User: The target is a HIT family protein from the Bacteroidota/Chlorobiota group: MTKCLSCLSNTGERRISPGEQIYNGSYWVVEHAYPTGLLGWLVIVLKRHTEALHDLTKEEWSEFAEINYSIMKCIKKVLKPKKEYLCCFSEGKGFKHIHFHIIPKTRAFDEIYSSSRSFMYLKVSERNSISKEKIVQLCSKLKLEIKK

The starting design is a 94-residue minibinder: GRDREGRRALRRAYDALDDLAFAPRVTARDLRRLDRLMARAARLGRMDADDLRRILREASRSDDRAVQRQAKLAIIDFMLNEVDDDDPRFRFRY

Backbone model:
Amino acid sequence: MTKCLSCLSNTGERRISPGEQIYNGSYWVVEHAYPTGLLGWLVIVLKRHTEALHDLTKEEWSEFAEINYSIMKCIKKVLKPKKEYLCCFSEGKGFKHIHFHIIPKTRAFDEIYSSSRSFMYLKVSERNSISKEKIVQLCSKLKLEIKK
Amino acid sequence: GRDREGRRALRRAYDALDDLAFAPRVTARDLRRLDRLMARAARLGRMDADDLRRILREASRSDDRAVQRQAKLAIIDFMLNEVDDDDPRFRFRY
């Protein structure tokens, strides 16, 4: 039986992100992906374990909408992307737990990775990843910004 | 031994795939080197990449940037579709 890596990260048993949680609400957390080749790649992770979107409650959807409104304003101000992708697949091994990706098309975003190829940024090796230091700094900035 | 040699060959091929997928540009020389590394991994039973290798060999005969870009796209598509999610290098990520 495959362990749920999202649950291990949410409980703190095995943290995935090197940065602090940007948002920690009633039903969702927001944090930065790692390793990743794209600074600003965020994930919105459901706190409880479920594996299908149709299992989300009305309350979970309501908070999700509020988070997206707030975080997209923060992303616009801090990262200045020309566009954001918002998507959910949740089919990776150990990551079937519902989570969404926010993918900011900043100036650093290479168009060869547009659309579904953007997930190449999550397959990067640690040697080609955005540094943990840059991720930590961004997470702190976004955490402060979202509270405004 | 053979097992150690196979693991080393596979790691070298994956490192080259990763490097070229994220390089701003790939050259004919890069593609020939990648093909050789993948050939060794395949010969040692660690990789099945015949389709990509055919693309790499054809693209390595050209200095055309469009051809080089198409080869880079093939590398990206291979890594997205053919590299096993169980690979230890990818285990602790979304």
């Amino acid at each position: 039986m495959t362990k749920c890596l999202s649950c291990l990260s949410n409980t703190g048993e095995r943290r995935i992100s090197p940065g602090e949680q940007i948002y920690n609400g009633s039903y969702w957390v927001v944090e930065h992906a790692y390793p990743t080749g794209l600074l600003g790649w965020l994930v919105i992770v459901l706190k409880r374990h479920t594996e299908a979107l149709h299992d989300l409650t009305k309350e979970e959807w309501s908070e999700f909408a509020e988070i997206n409104y707030s975080i997209m304003k923060c992303i616009k101000k801090v990262l200045k992307p020309k566009k954001e992708y918002l998507c959910c697949f949740s089919e990776g091994k150990g990551f079937k737990h519902i989570h969404f990706h926010i993918i900011p098309k900043t100036r650093a975003f290479d168009e060869i990775y547009s659309s579904s190829r953007s997930f190449m940024y999550l397959k990067v090796s640690e040697r080609n990843s955005i540094s943990k230091e840059k991720i930590v700094q961004l997470c702190s900035k976004l955490k402060l910004e979202i509270k405004k | 031994g053979r097992d150690r040699e196979g693991r080393r060959a596979l790691r070298r091929a994956y490192d080259a795939l990763d490097d070229l997928a994220f390089a701003p540009r790939v050259t004919a020389r890069d593609l020939r080197r990648l093909d050789r590394l993948m050939a060794r991994a395949a010969r040692l039973g660690r990789m099945d990449a015949d389709d990509l290798r055919r693309i790499l060999r054809e693209a390595s005969r050209s200095d055309d940037r469009a051809v080089q870009r198409q080869a880079k796209l093939a590398i990206i598509d291979f890594m997205l579709n053919e590299v096993d999610d169980d690979d230890p290098r990818f285990r602790f990520r979304y």

How does it sit on the target?

Reply: Binder helix 1 sets acidic side chains against target S125, R127 and N128, and F22 against a patch around Y113 and M120. Helix 4 covers target I112, R117 and M120, while the tail reaches toward H99. Every structure and binding effect described here is computed, not measured. Each trial is compared with the best design so far, called the reference.

User: What does D18L+L80W do?

Reply: It scores level with the starting design, which remains the reference. In helix 1, leucine cannot make the hydrogen bonds that D18 forms with target S125 and N128. In helix 4, tryptophan keeps target F119, M120 and K123 but leaves R117. Salt bridges also shift elsewhere, so gains and losses may cancel.

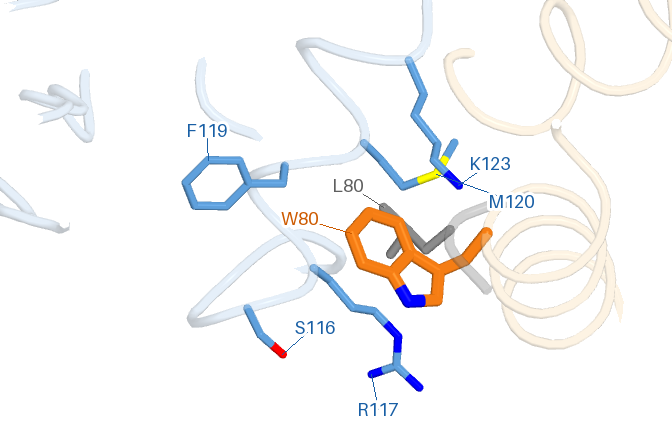
L80W, with the old side chain gray, the new one orange, and target residues including R117, F119, M120 and K123 blue. Dashes in these pictures mark polar contacts in a single prediction; the text follows the consensus of the predictions, so the two can differ.

User: And D19N?

Reply: Predicted binding is essentially unchanged, so the mutation is not kept. The neutral amide in helix 1 gives up a salt bridge to target R127 and a hydrogen bond to N128, suggesting neither is crucial.

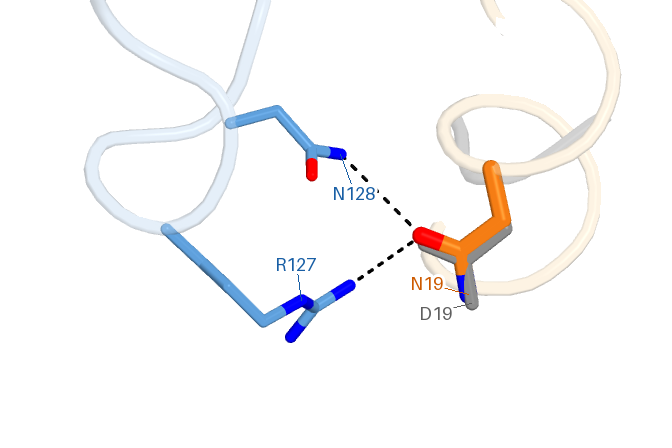
D19N beside target R127 and N128.

User: How does L73Q+L80V fare?

Reply: It is predicted to bind more weakly and is dropped. These helix 4 leucines cover a target surface including I112, R117 and M120. A polar residue and a shorter one may cover it poorly, but the variant has no reliable modelled placement, and neither mutation can be singled out.

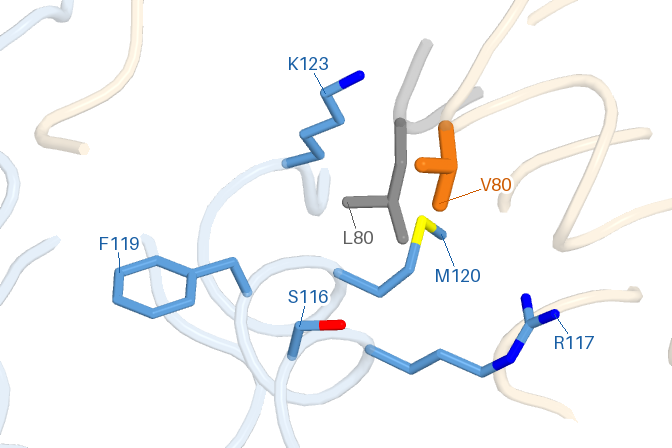
L80V with target R117, F119, M120 and K123.

User: What about P24G?

Reply: The score hardly moves, and the reference stands. Neither proline nor the more flexible glycine makes lasting contact with the target from this loop.

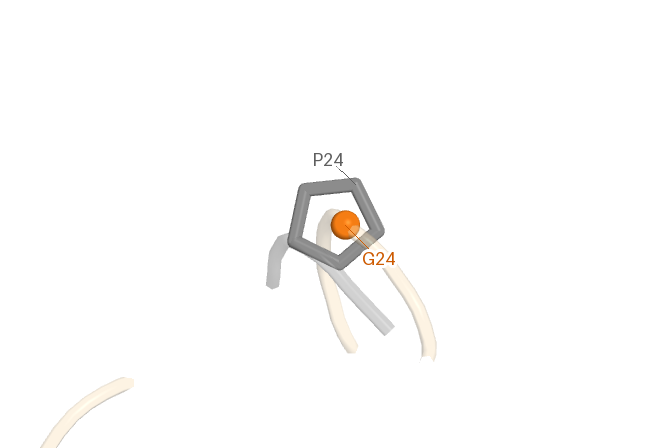
P24G, with no target residue near enough to draw.

User: What happens with I76V+L80I?

Reply: The pair is computed to be neutral and is set aside. On helix 4, V76 keeps target Y113 and M120 but loses I112 and R117, while I80 keeps R117 and M120 but loses F119 and K123. This face seems to tolerate some hydrophobic reshaping, perhaps helped by a new salt bridge from binder K72 to target D110.

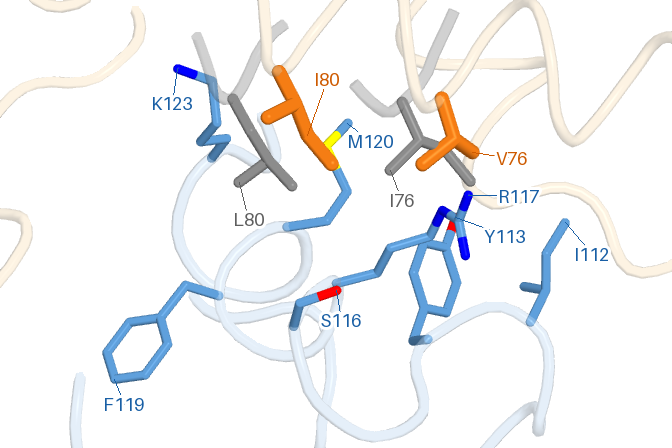
I76V+L80I among target I112, Y113, R117, F119 and M120.

User: And F92D?

Reply: It ties with the reference, so F92 stays. In the tail, a ring lying against target R14 gives way to a salt bridge with that arginine, apparently an even trade.

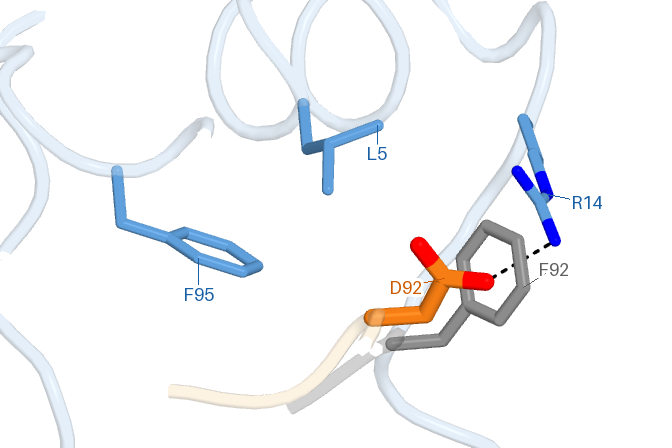
F92D near target L5, R14 and F95.

User: Does D86E change anything?

Reply: Predicted binding is about the same, and D86 is retained. Either acid pairs with target K93, so the loop probably absorbs the extra length.

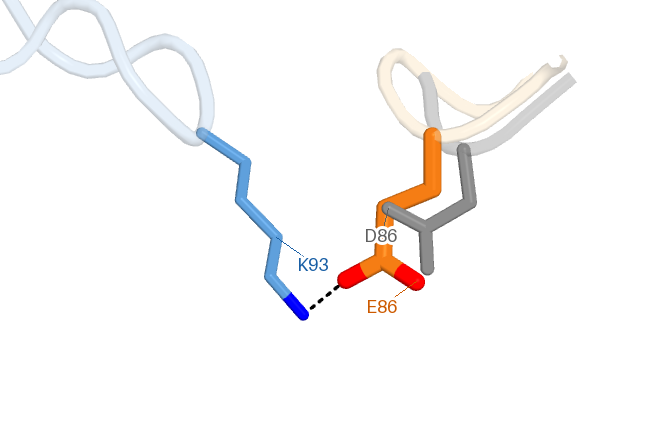
D86E next to target K93.

User: What does A39R give?

Reply: It scores on a par with the reference and is not adopted. This helix 2 position has no persistent target partner as either alanine or arginine.

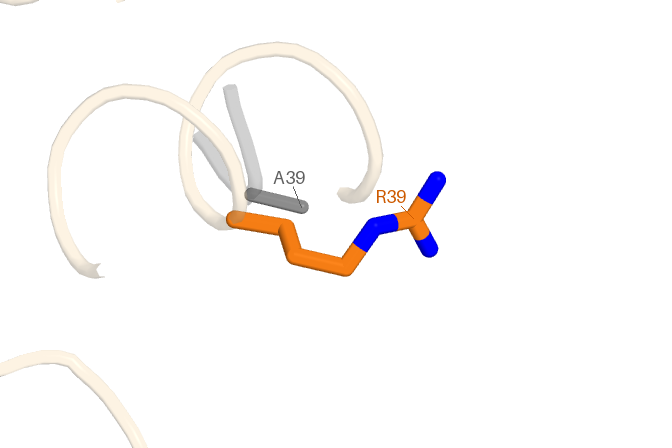
A39R, with no target residue within drawing range.

User: How about F22M?

Reply: It is predicted to bind much more tightly and becomes the reference. From helix 1, methionine keeps the ring's contacts with target Y113, M120, Y121 and V124 and also reaches N128. Nearby, binder A21 now touches target M120, and binder K72 hydrogen-bonds to Y113, although binder L80 leaves K123. A flexible hydrophobic chain may fit this patch better than a rigid ring, letting its neighbours settle closer.

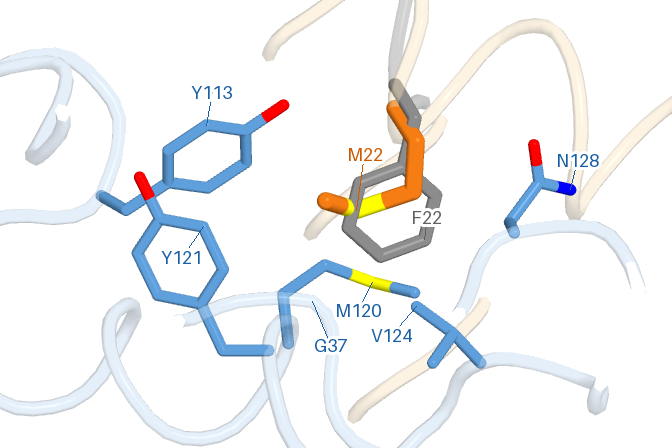
F22M amid target Y113, M120, Y121, V124 and N128.

User: What comes of Y94L?

Reply: This is computed to be favorable, and it is carried forward with M22. Tyrosine at the tail's tip lies against target I16, V43, V45, F95 and H99. Leucine instead meets F89 and F119, while its backbone hydrogen-bonds to S90, E91 and H99. Binder R93 takes over target V43 and F95 and forms a salt bridge with E31. The benefit may therefore come from reseating the tail as much as from leucine itself.

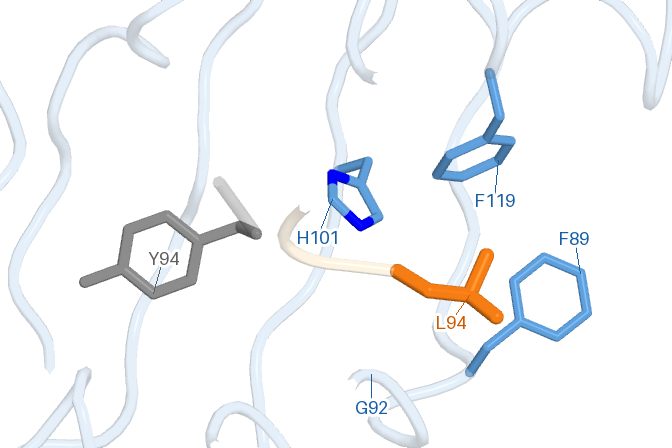
Y94L, with the old binder laid onto the new pose, near target F89, G92, H101 and F119.

User: And R69N+F90M?

Reply: It scores far below the reference and is discarded. In helix 4, asparagine loses the arginine's contact with target I112. In the tail, methionine only grazes target K123, where the ring rested. Binder K72 also loses its hydrogen bond to target Y113. Either mutation could be responsible.

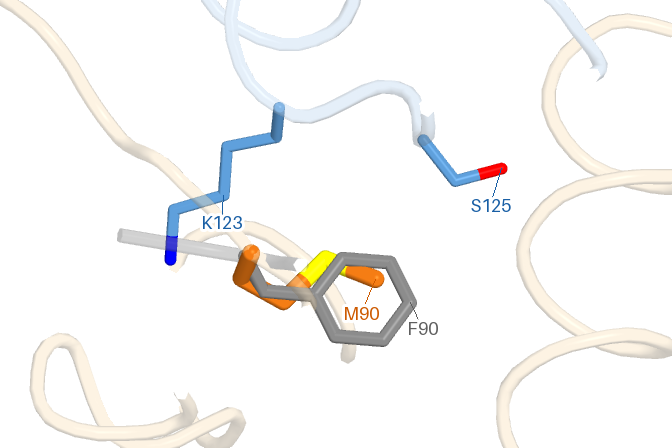
F90M near target K123 and S125.

User: What is the effect of D15Q?

Reply: No real difference is predicted, so D15 stays. Glutamine in helix 1 still lies against target R127 but lacks the salt bridge, which appears dispensable.

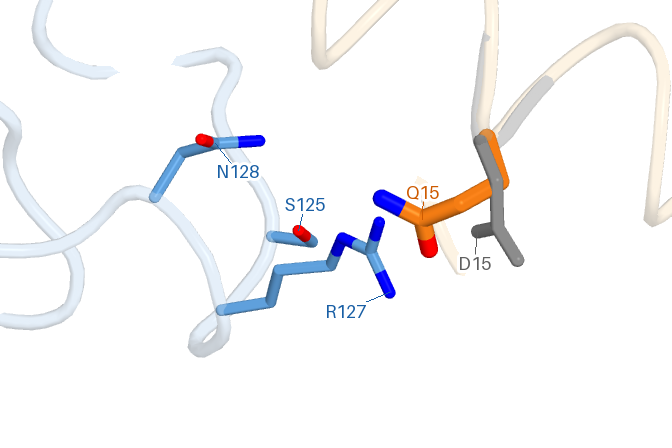
D15Q with target S125, R127 and N128.

User: How does L73F+F90M do?

Reply: It is markedly inferior by the score, and the reference holds. F73 in helix 4 still meets target I112 and R117, and M90 still meets K123, so those contacts do not explain the drop. Elsewhere the tail loosens, losing the bridge from binder R93 to target E31. Both trials containing F90M fall steeply, which casts suspicion on it, but neither isolates it.

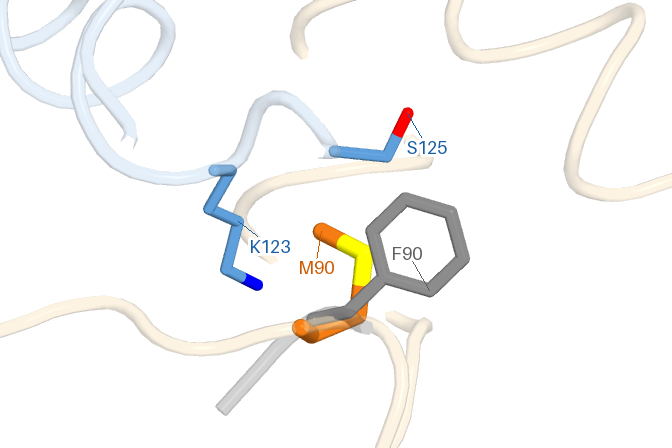
F90M, from the L73F+F90M pair, beside target K123 and S125.

User: What about V83A?

Reply: It comes out even and is not retained. Alanine loses this loop position's packing and backbone hydrogen bond with target K123, while binder L80 regains target M120, possibly compensating.

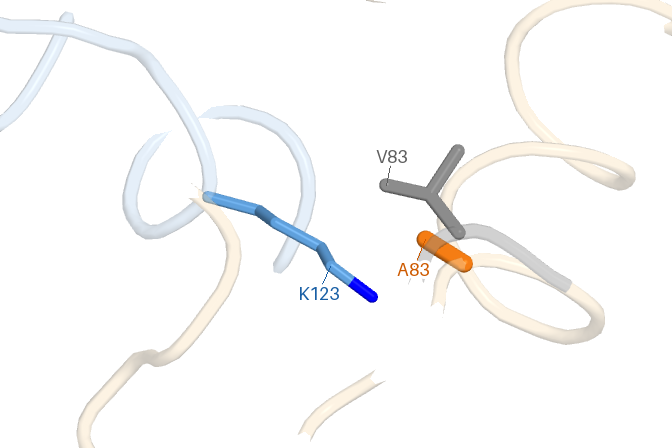
V83A beside target K123.

User: And D18E+D77E?

Reply: The pair is far superior by the score and joins M22 and L94 in the reference. In helix 1, E18 keeps the hydrogen bonds to target S125 and N128, lies along V124 and adds a salt bridge to R127. In helix 4, E77 touches target R117 but loses the salt bridge that D77 made. Binder R69 also gains a bridge to target D110. The longer reach of E18 is a plausible cause, though neither mutation is tested alone.

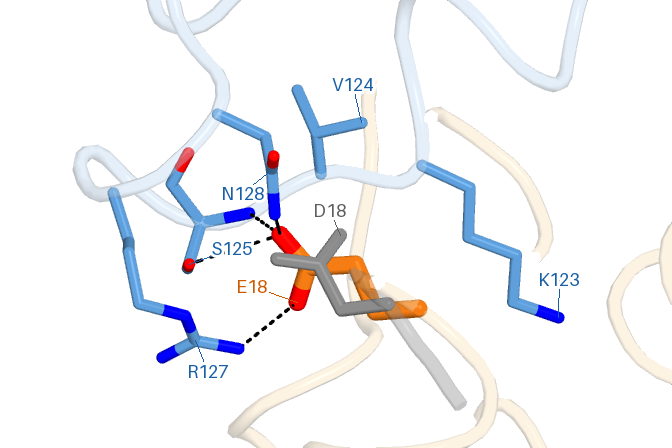
D18E among target V124, S125, R127 and N128.

User: What does I76L do?

Reply: Weaker binding is predicted, so I76 stays. Leucine touches the same target residues, I112, Y113, R117 and M120, but binder R69 loses target D110 and binder E77 loses R117. The different branching may nudge helix 4 out of position.

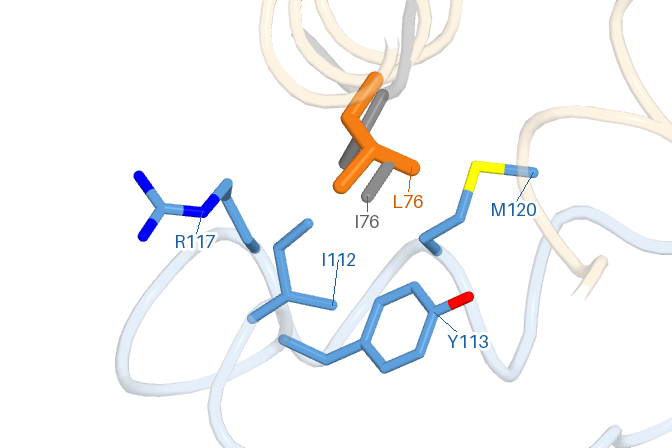
I76L against target I112, Y113, R117 and M120.

User: How about M79R?

Reply: It is computed to be unfavorable and is left out. Arginine keeps this helix 4 position's contacts with target M120 and K123, but brings a positive charge close to that lysine. Repulsion may be what unsettles the tail, where binder F92 leaves target F119 and L122.

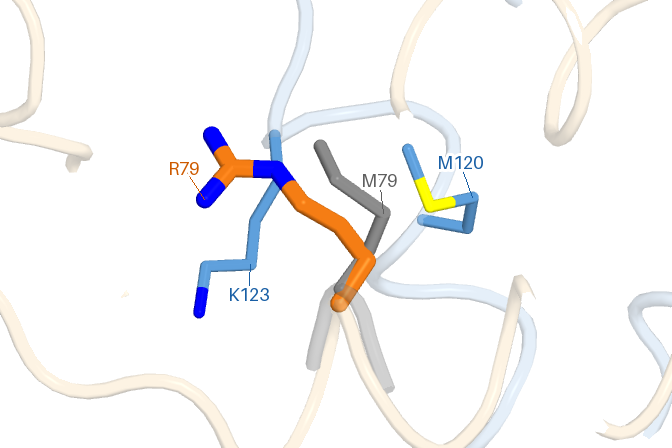
M79R beside target M120 and K123.

User: Which design is best overall?

Reply: The one carrying D18E+F22M+D77E+Y94L, which is predicted to bind much more tightly than the start and has a confidently modelled interface: GRDREGRRALRRAYDALEDLAMAPRVTARDLRRLDRLMARAARLGRMDADDLRRILREASRSDDRAVQRQAKLAIIEFMLNEVDDDDPRFRFRL

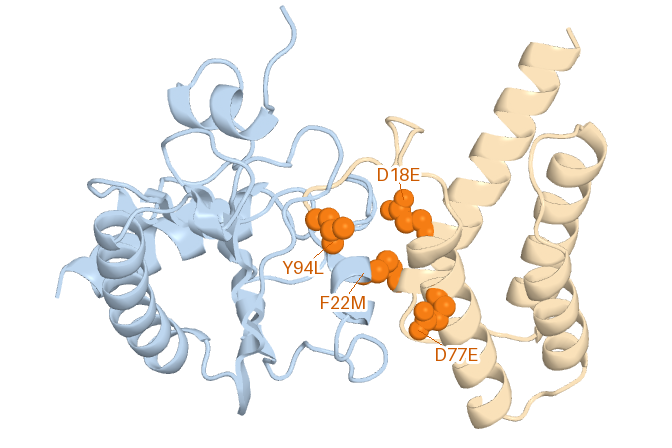
The final complex, with the target pale blue, the binder pale orange and the side chains that differ from the start as orange spheres.

User: What does this target want from a binder?

Reply: The predictions favor flexible methionine over phenylalanine at binder position 22, against the target's Y113, M120 and Y121 patch. They prefer leucine to tyrosine at 94, with the tail backbone bonded to target S90 and E91 and binder R93 paired with E31. They also favor glutamates at 18 and 77 together, facing target R127 and R117 respectively.

Helix 4 does best with a hydrophobic face of L73, I76, M79 and L80, though V76 with I80 is tolerated in the starting design. Individual charges at binder 15 and 19 seem to matter little, as do the changes tried at 24, 39, 83, 86 and 92.

The predictions argue against leucine at 76, against a positive charge at 79 beside target K123, and against the pairs L73Q+L80V, R69N+F90M and L73F+F90M. Keeping binder R69, L73 and the aromatic F90 is therefore the cautious choice.